# Designing a nanobody against a NIPSNAP domain

The target is a NIPSNAP domain-containing protein from Stappiaceae.

Target sequence: MITCYIKYEIEPAKLNEFEEYARMWIPLVEKFGGTHHGYYLPHESPSDLAVCLFSFPSLADYEAYRAKSMEDADCQKAFRFAEETACIRRYDRHFLRPVT

Starting nanobody, numbered sequentially along the chain: QVQLQESGGGLVQAGGSLRLSCAVSGSVYSIDRQGWYRQAPGKQREFVASIYTAGIISYRDSVKGRFTISRDNAKNTVYLQMNSLKPEDTAVYYCNADIDFLNGPGGENLYWGQGTQVTVSS

This is the structural model for those sequences.
């Protein structure tokens, strides 16, 4: 089991657009065999911070998901939505081992 | 460190052409996507064009048919050929890149260049 943690720096004026982007991705990760643990938006926090977590059985399963997502019509729609809205300034991705 | 450097900007007459280049340097594992954005004074940064590793290309509607994005994989360099330029294309043009699995000292996966000025005179 591997968990992907993504920390986003979002455009604060486009928080609503980022929330829509997040709603697109929750079912898409699960479509390709992942488990989504949610997106988390600012409430009492810097206004540009968002995070998400999701897991796959292995890093190889994550890589297979990424390759399939590039050809998937729903994933392409989400990629284009992020491009057109420019809601994401930066992001970084970490692969973590869960403690069981 | 991953760095992006734009080049090819300048002053051009309306109807003219420019070719922008963006080279990615530094240690990268893979590049998922490279793209171009622009920002005119007093306006928000806007999407222009993108190219994905799988070969999918997208354009902003207002540049479609006039601008062409391409990539040289051997050089990790993306190009933007801009033809039939109009005064409304005047902006600072930025390239960016989505880097997969690269967690450098800053942990960033989305990198931006410094920008190159394009000025189209009437």

Every structure and outcome here is a computer prediction, and none has been measured.

1. The binder's A54, in CDR2, only grazes the target's M70. Would swapping the starting design for the A54N variant improve predicted binding? Yes, by a large margin, and A54N becomes the running best. N54 hydrogen-bonds to the target's E71 and to the backbone of M70. These bonds probably anchor CDR2 to the helix and outweigh losses elsewhere, including the salt bridge from the binder's D100 to the target's R93.

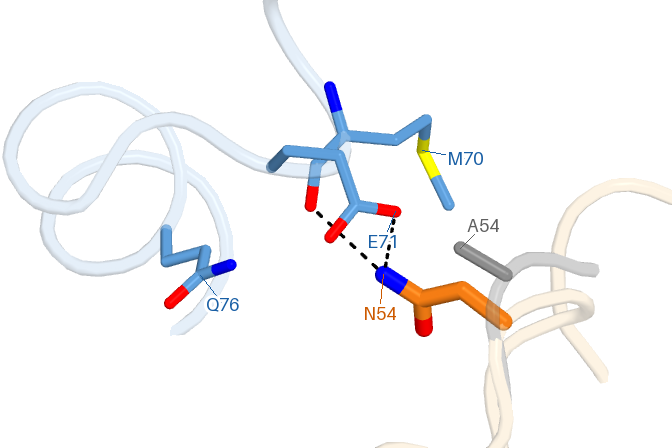
A54N beside the target's M70, E71 and Q76, with the old side chain gray, the new one orange and target residues blue. The close-ups each come from a single predicted structure, whose polar contacts are dashed; the text counts only contacts that most of the models share.

2. The binder's S58, also in CDR2, rests against the target's R80 and hydrogen-bonds to it. What is the verdict on S58N: tighter, looser or the same? Tighter, the model predicts, and the substitution is kept. N58 still lies against R80 but now hydrogen-bonds to the target's E83. A larger, uncharged side chain may fill this space better than serine.

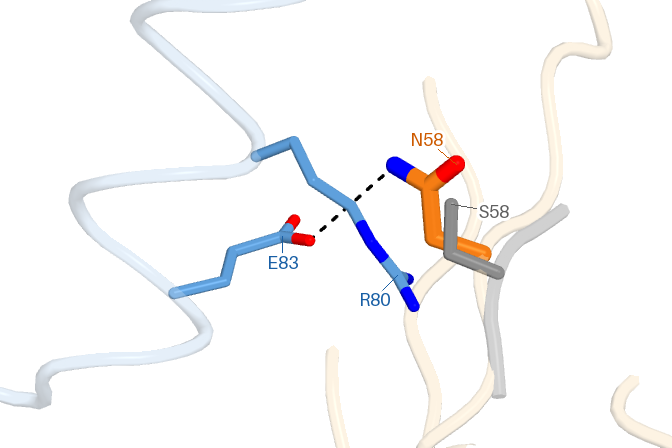
S58N with the target's R80 and E83.

3. In CDR3, the binder's N109 touches the target's Y91 and hydrogen-bonds to the backbones of Y91 and R93. Does N109A tend to improve or spoil predicted binding? It seems to do neither, so the running best stands. A109 sits against the target's D92, and the loop rearranges. The binder's G107 pairs with the R93 backbone, while its E108 leaves the target's R90 for a salt bridge with R66 and a hydrogen bond to Y91. The gains apparently offset the losses.

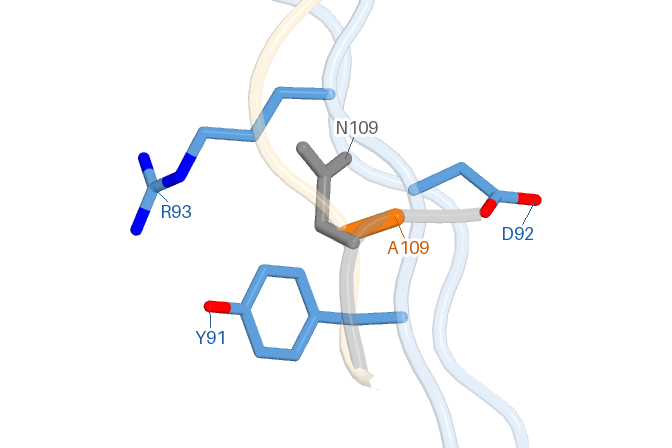
N109A with the target's Y91, D92 and R93.

4. The binder's D100, in CDR3, now has no lasting contact with the target. Would D100R improve on the running best? No, it is predicted to be a lateral move and is set aside. R100 forms a salt bridge with the target's E63 but comes close to the positive R66, so attraction and repulsion may cancel. The binder's E108 again moves from R90 to R66.

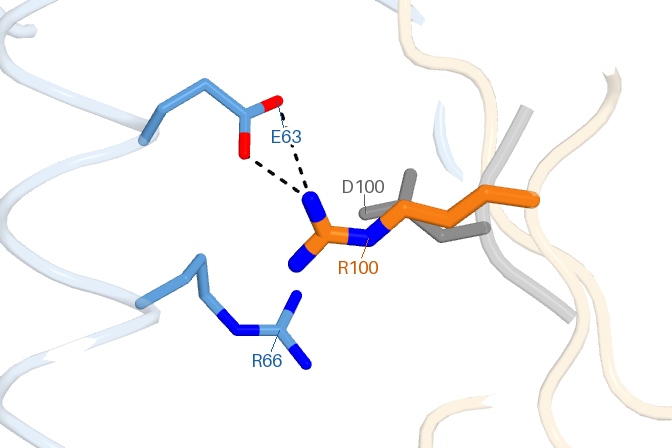
D100R with the target's E63 and R66.

5. Next door, the binder's F101 also stays clear of the target. Is F101L tighter, looser or the same? The same, by prediction, and it is not kept. Leucine finds no partner either, which probably explains the indifference, although contacts shift farther along CDR3.

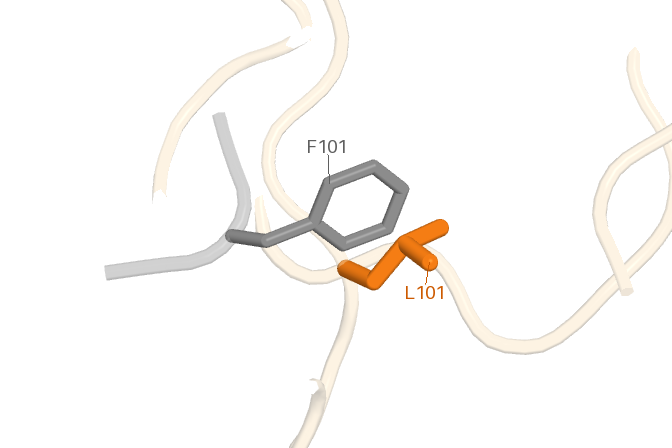
F101L, with no target residue near enough to be drawn.

6. The binder's N58 touches R80 and bonds to E83, while its L102, in CDR3, nestles against the target's Y62, E63 and F95. Does N58E+L102V help or harm predicted binding? It does great harm and is discarded. The variant cannot be placed reliably on the target, so there are no new contacts to read. Glutamate might repel E83 and valine might fall short of leucine's partners, but this trial cannot separate the two.

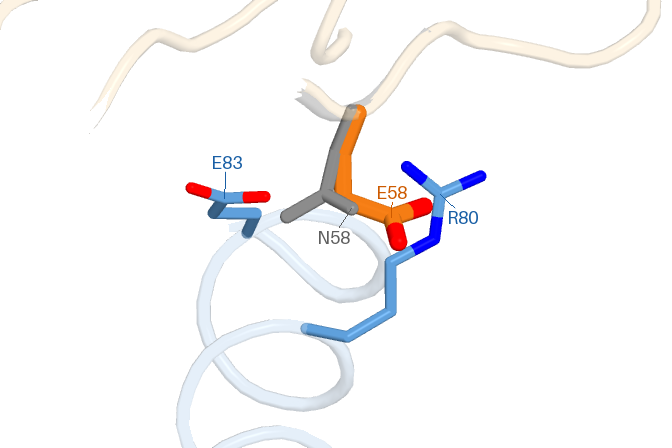
N58E, laid onto the earlier design's pose, with the target's R80 and E83.

7. In CDR2, the binder's S50 hydrogen-bonds to the target's E83, and its N54 to M70 and E71. Would S50K+N54L be an improvement? No, it is a large predicted setback, and it is dropped. Again no trustworthy complex emerges. Leucine cannot make asparagine's side-chain hydrogen bonds, and lysine, despite its complementary charge, may be too long for the space beside E83. Either could be responsible.

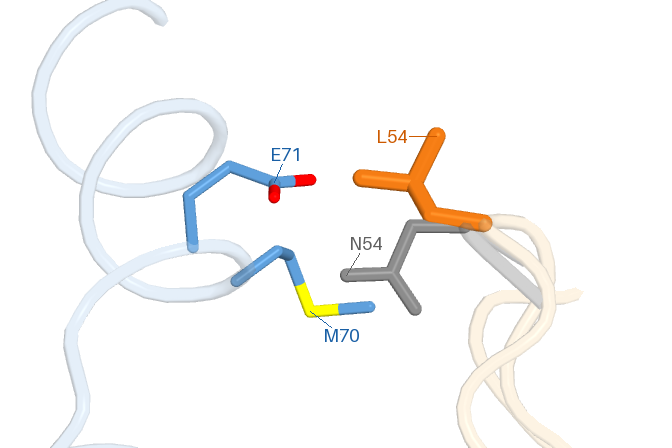
N54L, laid onto the earlier design's pose, with the target's M70 and E71.

8. The binder's S50 bonds to E83, and its I56, also in CDR2, leans on the target's Q76. What is the verdict on S50M+I56V? Much looser in the model, so the running best holds. M50 presses against E83 without a hydrogen bond, V56 hardly reaches Q76, and the binder's R33, in CDR1, loses its salt bridge to E83. Stripping that carboxylate of polar partners is a likely cost, though the shorter valine may contribute.

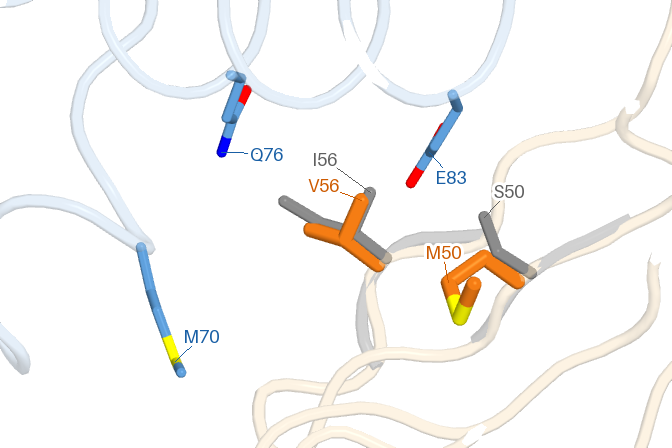
S50M+I56V with the target's M70, Q76 and E83.

9. Return to the binder's N58, which meets the target's R80 and E83. Does N58F improve or spoil predicted binding? Neither, it seems, and asparagine stays. The ring lies against the target's Q76 and R80, and the hydrogen bond to E83 disappears. That bond looks replaceable by broader surface contact.

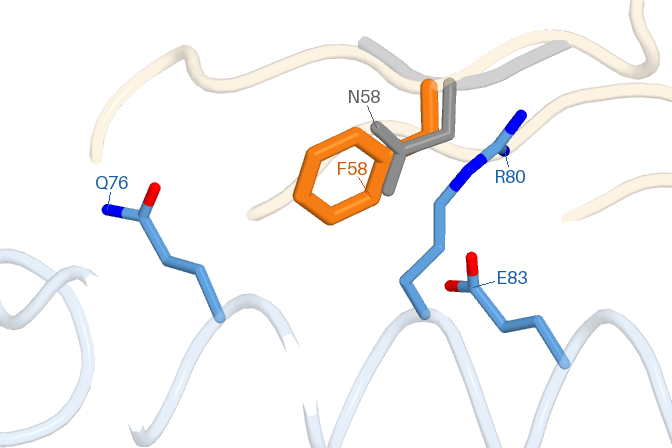
N58F with the target's Q76, R80 and E83.

10. The binder's G107, in CDR3, only brushes the target's D92, R93 and H94. Would G107Y improve predicted binding? No, it is a sideways step and is not adopted. Tyrosine skims the same residues, so its extra bulk apparently finds nothing to grip.

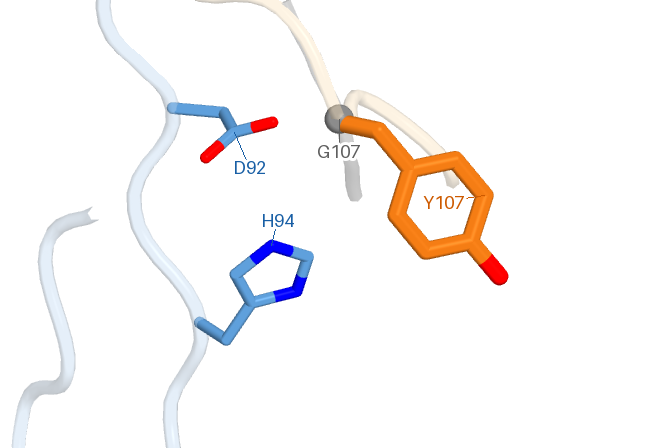
G107Y with the target's D92 and H94.

11. The binder's E108 lies against the target's R90 and forms a salt bridge with it. Is E108L tighter, looser or the same? The prediction is the same, and glutamate remains. L108 gives up R90 and makes only glancing contact with the target's Y91 and D92. That salt bridge seems to contribute little, as is common for charge pairs exposed to water.

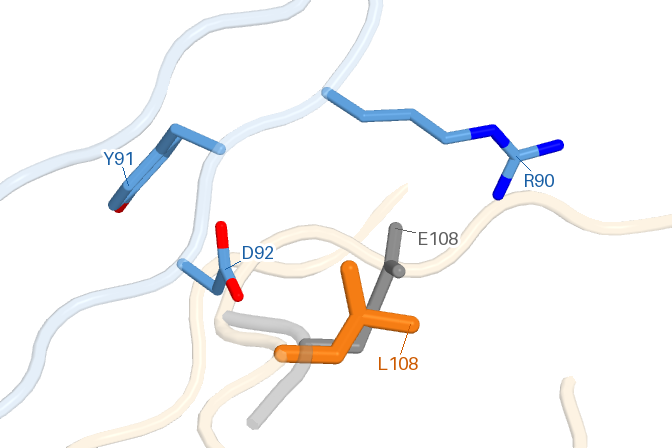
E108L with the target's R90, Y91 and D92.

12. The binder's D32, in CDR1, forms a salt bridge with the target's R66, and its N109 bonds to the backbones of Y91 and R93. Does D32N+N109A help or harm? It improves predicted binding, and the pair joins the running best. N32 only lightly touches R66 and M70. As in trial 3, A109 meets D92, G107 pairs with the R93 backbone, and E108 trades R90 for R66 and Y91. Since N109A alone was neutral, D32N appears to make the difference, at least in its company. Perhaps removing one negative charge near R66 leaves E108 a better place there.

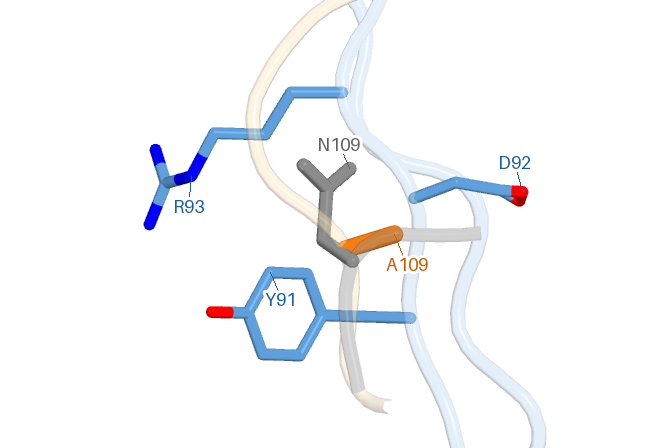
N109A, from the D32N+N109A variant, with the target's Y91, D92 and R93.

13. The binder's L110, in CDR3, lies along the target's R90 and Y91 and pairs backbone to backbone with Y91. Would L110Y improve on the running best? No, it is a predicted setback and is left behind. Y110 extends its contact to R89 but loses the backbone bond, and the binder's E108 abandons R66 and Y91 for R90. The larger ring may push the loop out of line with the target's strand.

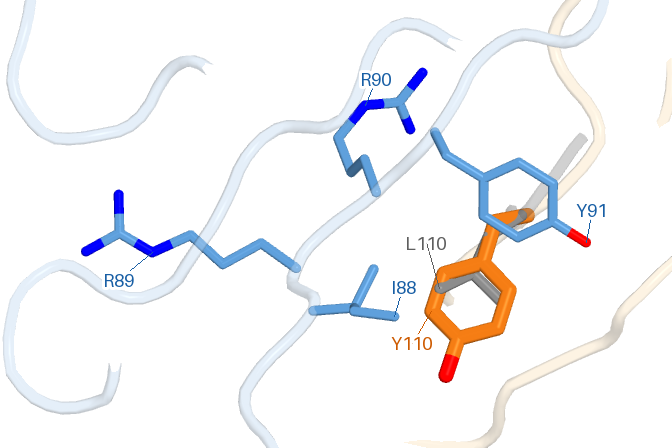
L110Y with the target's I88, R89, R90 and Y91.

14. The binder's G107 now shares a backbone hydrogen bond with the target's R93. What is the verdict on G107S? Looser, the model says, so glycine stays. S107 loses the bond and merely brushes R93 and F95. Tyrosine was tolerated in trial 10, but the running best then lacked this bond, so glycine's flexibility may matter only in the rearranged loop.

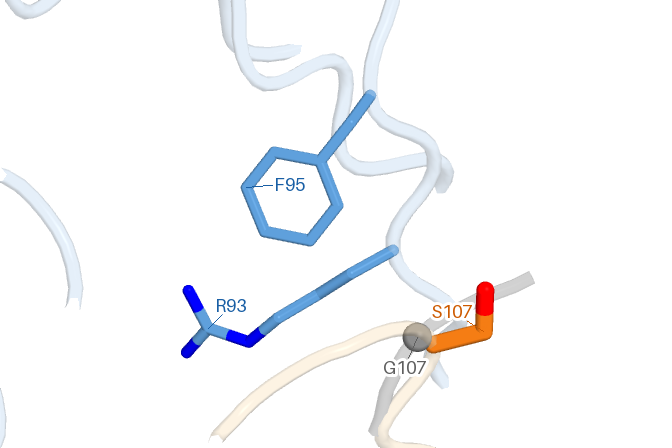
G107S with the target's R93 and F95.

15. The binder's N58 still touches R80 and hydrogen-bonds to E83. Does N58D improve or spoil predicted binding? It spoils it badly and is rejected. D58 gains a salt bridge with R80 but brings negative charge close to E83, and the binder shifts on the target. Aspartate and asparagine are nearly the same size, so repulsion is the likely cause. That also fits the glutamate in trial 6 and the tolerance of neutral phenylalanine.

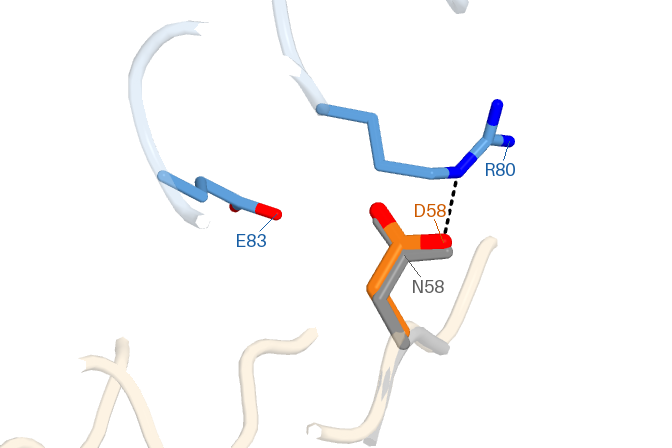
N58D with the target's R80 and E83.

16. In CDR3, the binder's G106 skims the target's R93 and H94, and its G107 bonds to the R93 backbone. Would G106L+G107S be an improvement? No, predicted binding weakens, and both glycines remain. L106 settles against the target's L59, Y62 and F95, while S107 loses steady contact. G107S was already a setback alone, and the added hydrophobic contact evidently does not rescue it.

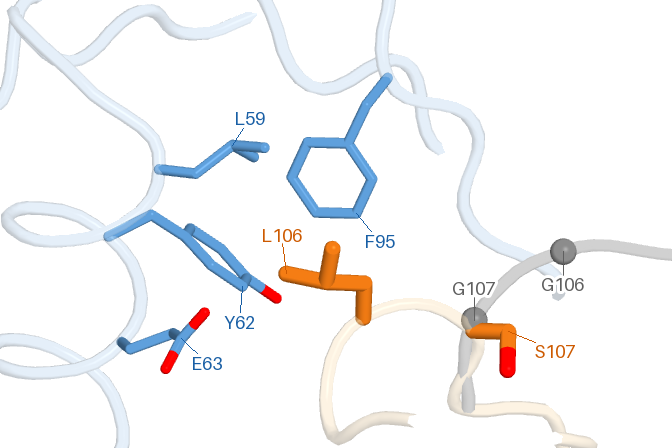
G106L+G107S, with the old binder laid onto the new pose, beside the target's L59, Y62, E63 and F95.

17. The binder's N54 hydrogen-bonds to the target's E71 and the M70 backbone. Is N54M tighter, looser or the same? Far looser by prediction, and it is discarded. The model finds no dependable placement for this variant. Methionine is a poor hydrogen-bonding partner, so this result, alongside the alanine and leucine variants, suggests that polar bonds matter more here than bulk.

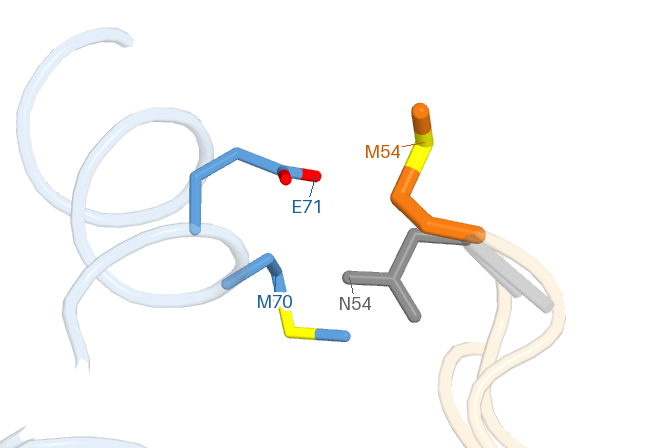
N54M, laid onto the earlier design's pose, with the target's M70 and E71.

18. The binder's G104, in CDR3, has no stable target contact, and its G106 only grazes R93 and H94. Does G104R+G106L help or harm predicted binding? It harms it, and the running best stands. R104 finds no partner, L106 scarcely meets the target's F95, and G107 loses its backbone bond to R93. Replacing the glycines may restrict the loop's shape, though neither substitution can be blamed individually.

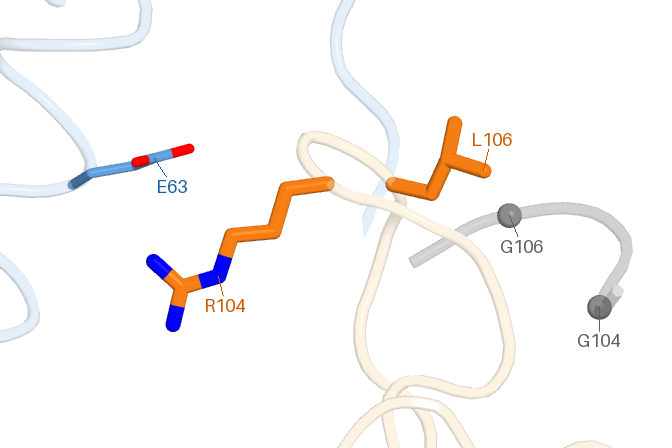
G104R+G106L, with the old binder laid onto the new pose, beside the target's E63.

The best design overall comes from trial 12 and carries D32N+A54N+S58N+N109A. It is predicted to bind far better than the starting design, with a confidently modelled interface.

Final sequence: QVQLQESGGGLVQAGGSLRLSCAVSGSVYSINRQGWYRQAPGKQREFVASIYTNGIINYRDSVKGRFTISRDNAKNTVYLQMNSLKPEDTAVYYCNADIDFLNGPGGEALYWGQGTQVTVSS

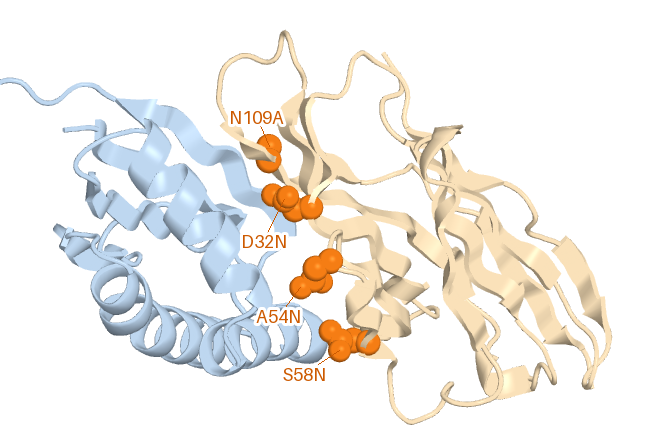
The final complex, with the target pale blue, the binder pale orange and the side chains that differ from the start as orange spheres.

So what does this target want? On its helical surface, the predictions favor a binder that surrounds E83 with polar partners, here R33, S50, Y52 and N58, with F47 alongside and I56 against the target's Q76. Binder position 54 does best with asparagine, which bonds to the target's M70 and E71. Position 58 suits an uncharged side chain that lies against R80, whether asparagine or phenylalanine.

Along the target's strand from R89 to R93, the predictions favor backbone pairing, made by the binder's G107, E108, L110 and W112. That arrangement does best with glycine at 107 and leucine at 110, and with N32 and A109 together, which leave E108 bridging to the target's R66 and R93.

The predictions argue against an acid at binder position 58 and a hydrophobic residue at 54. Less certainly, since those substitutions came in pairs, they disfavor long side chains at 50 and replacing the glycines at 104 and 106. A new salt bridge is no guarantee of better predicted binding when it also brings like charges together.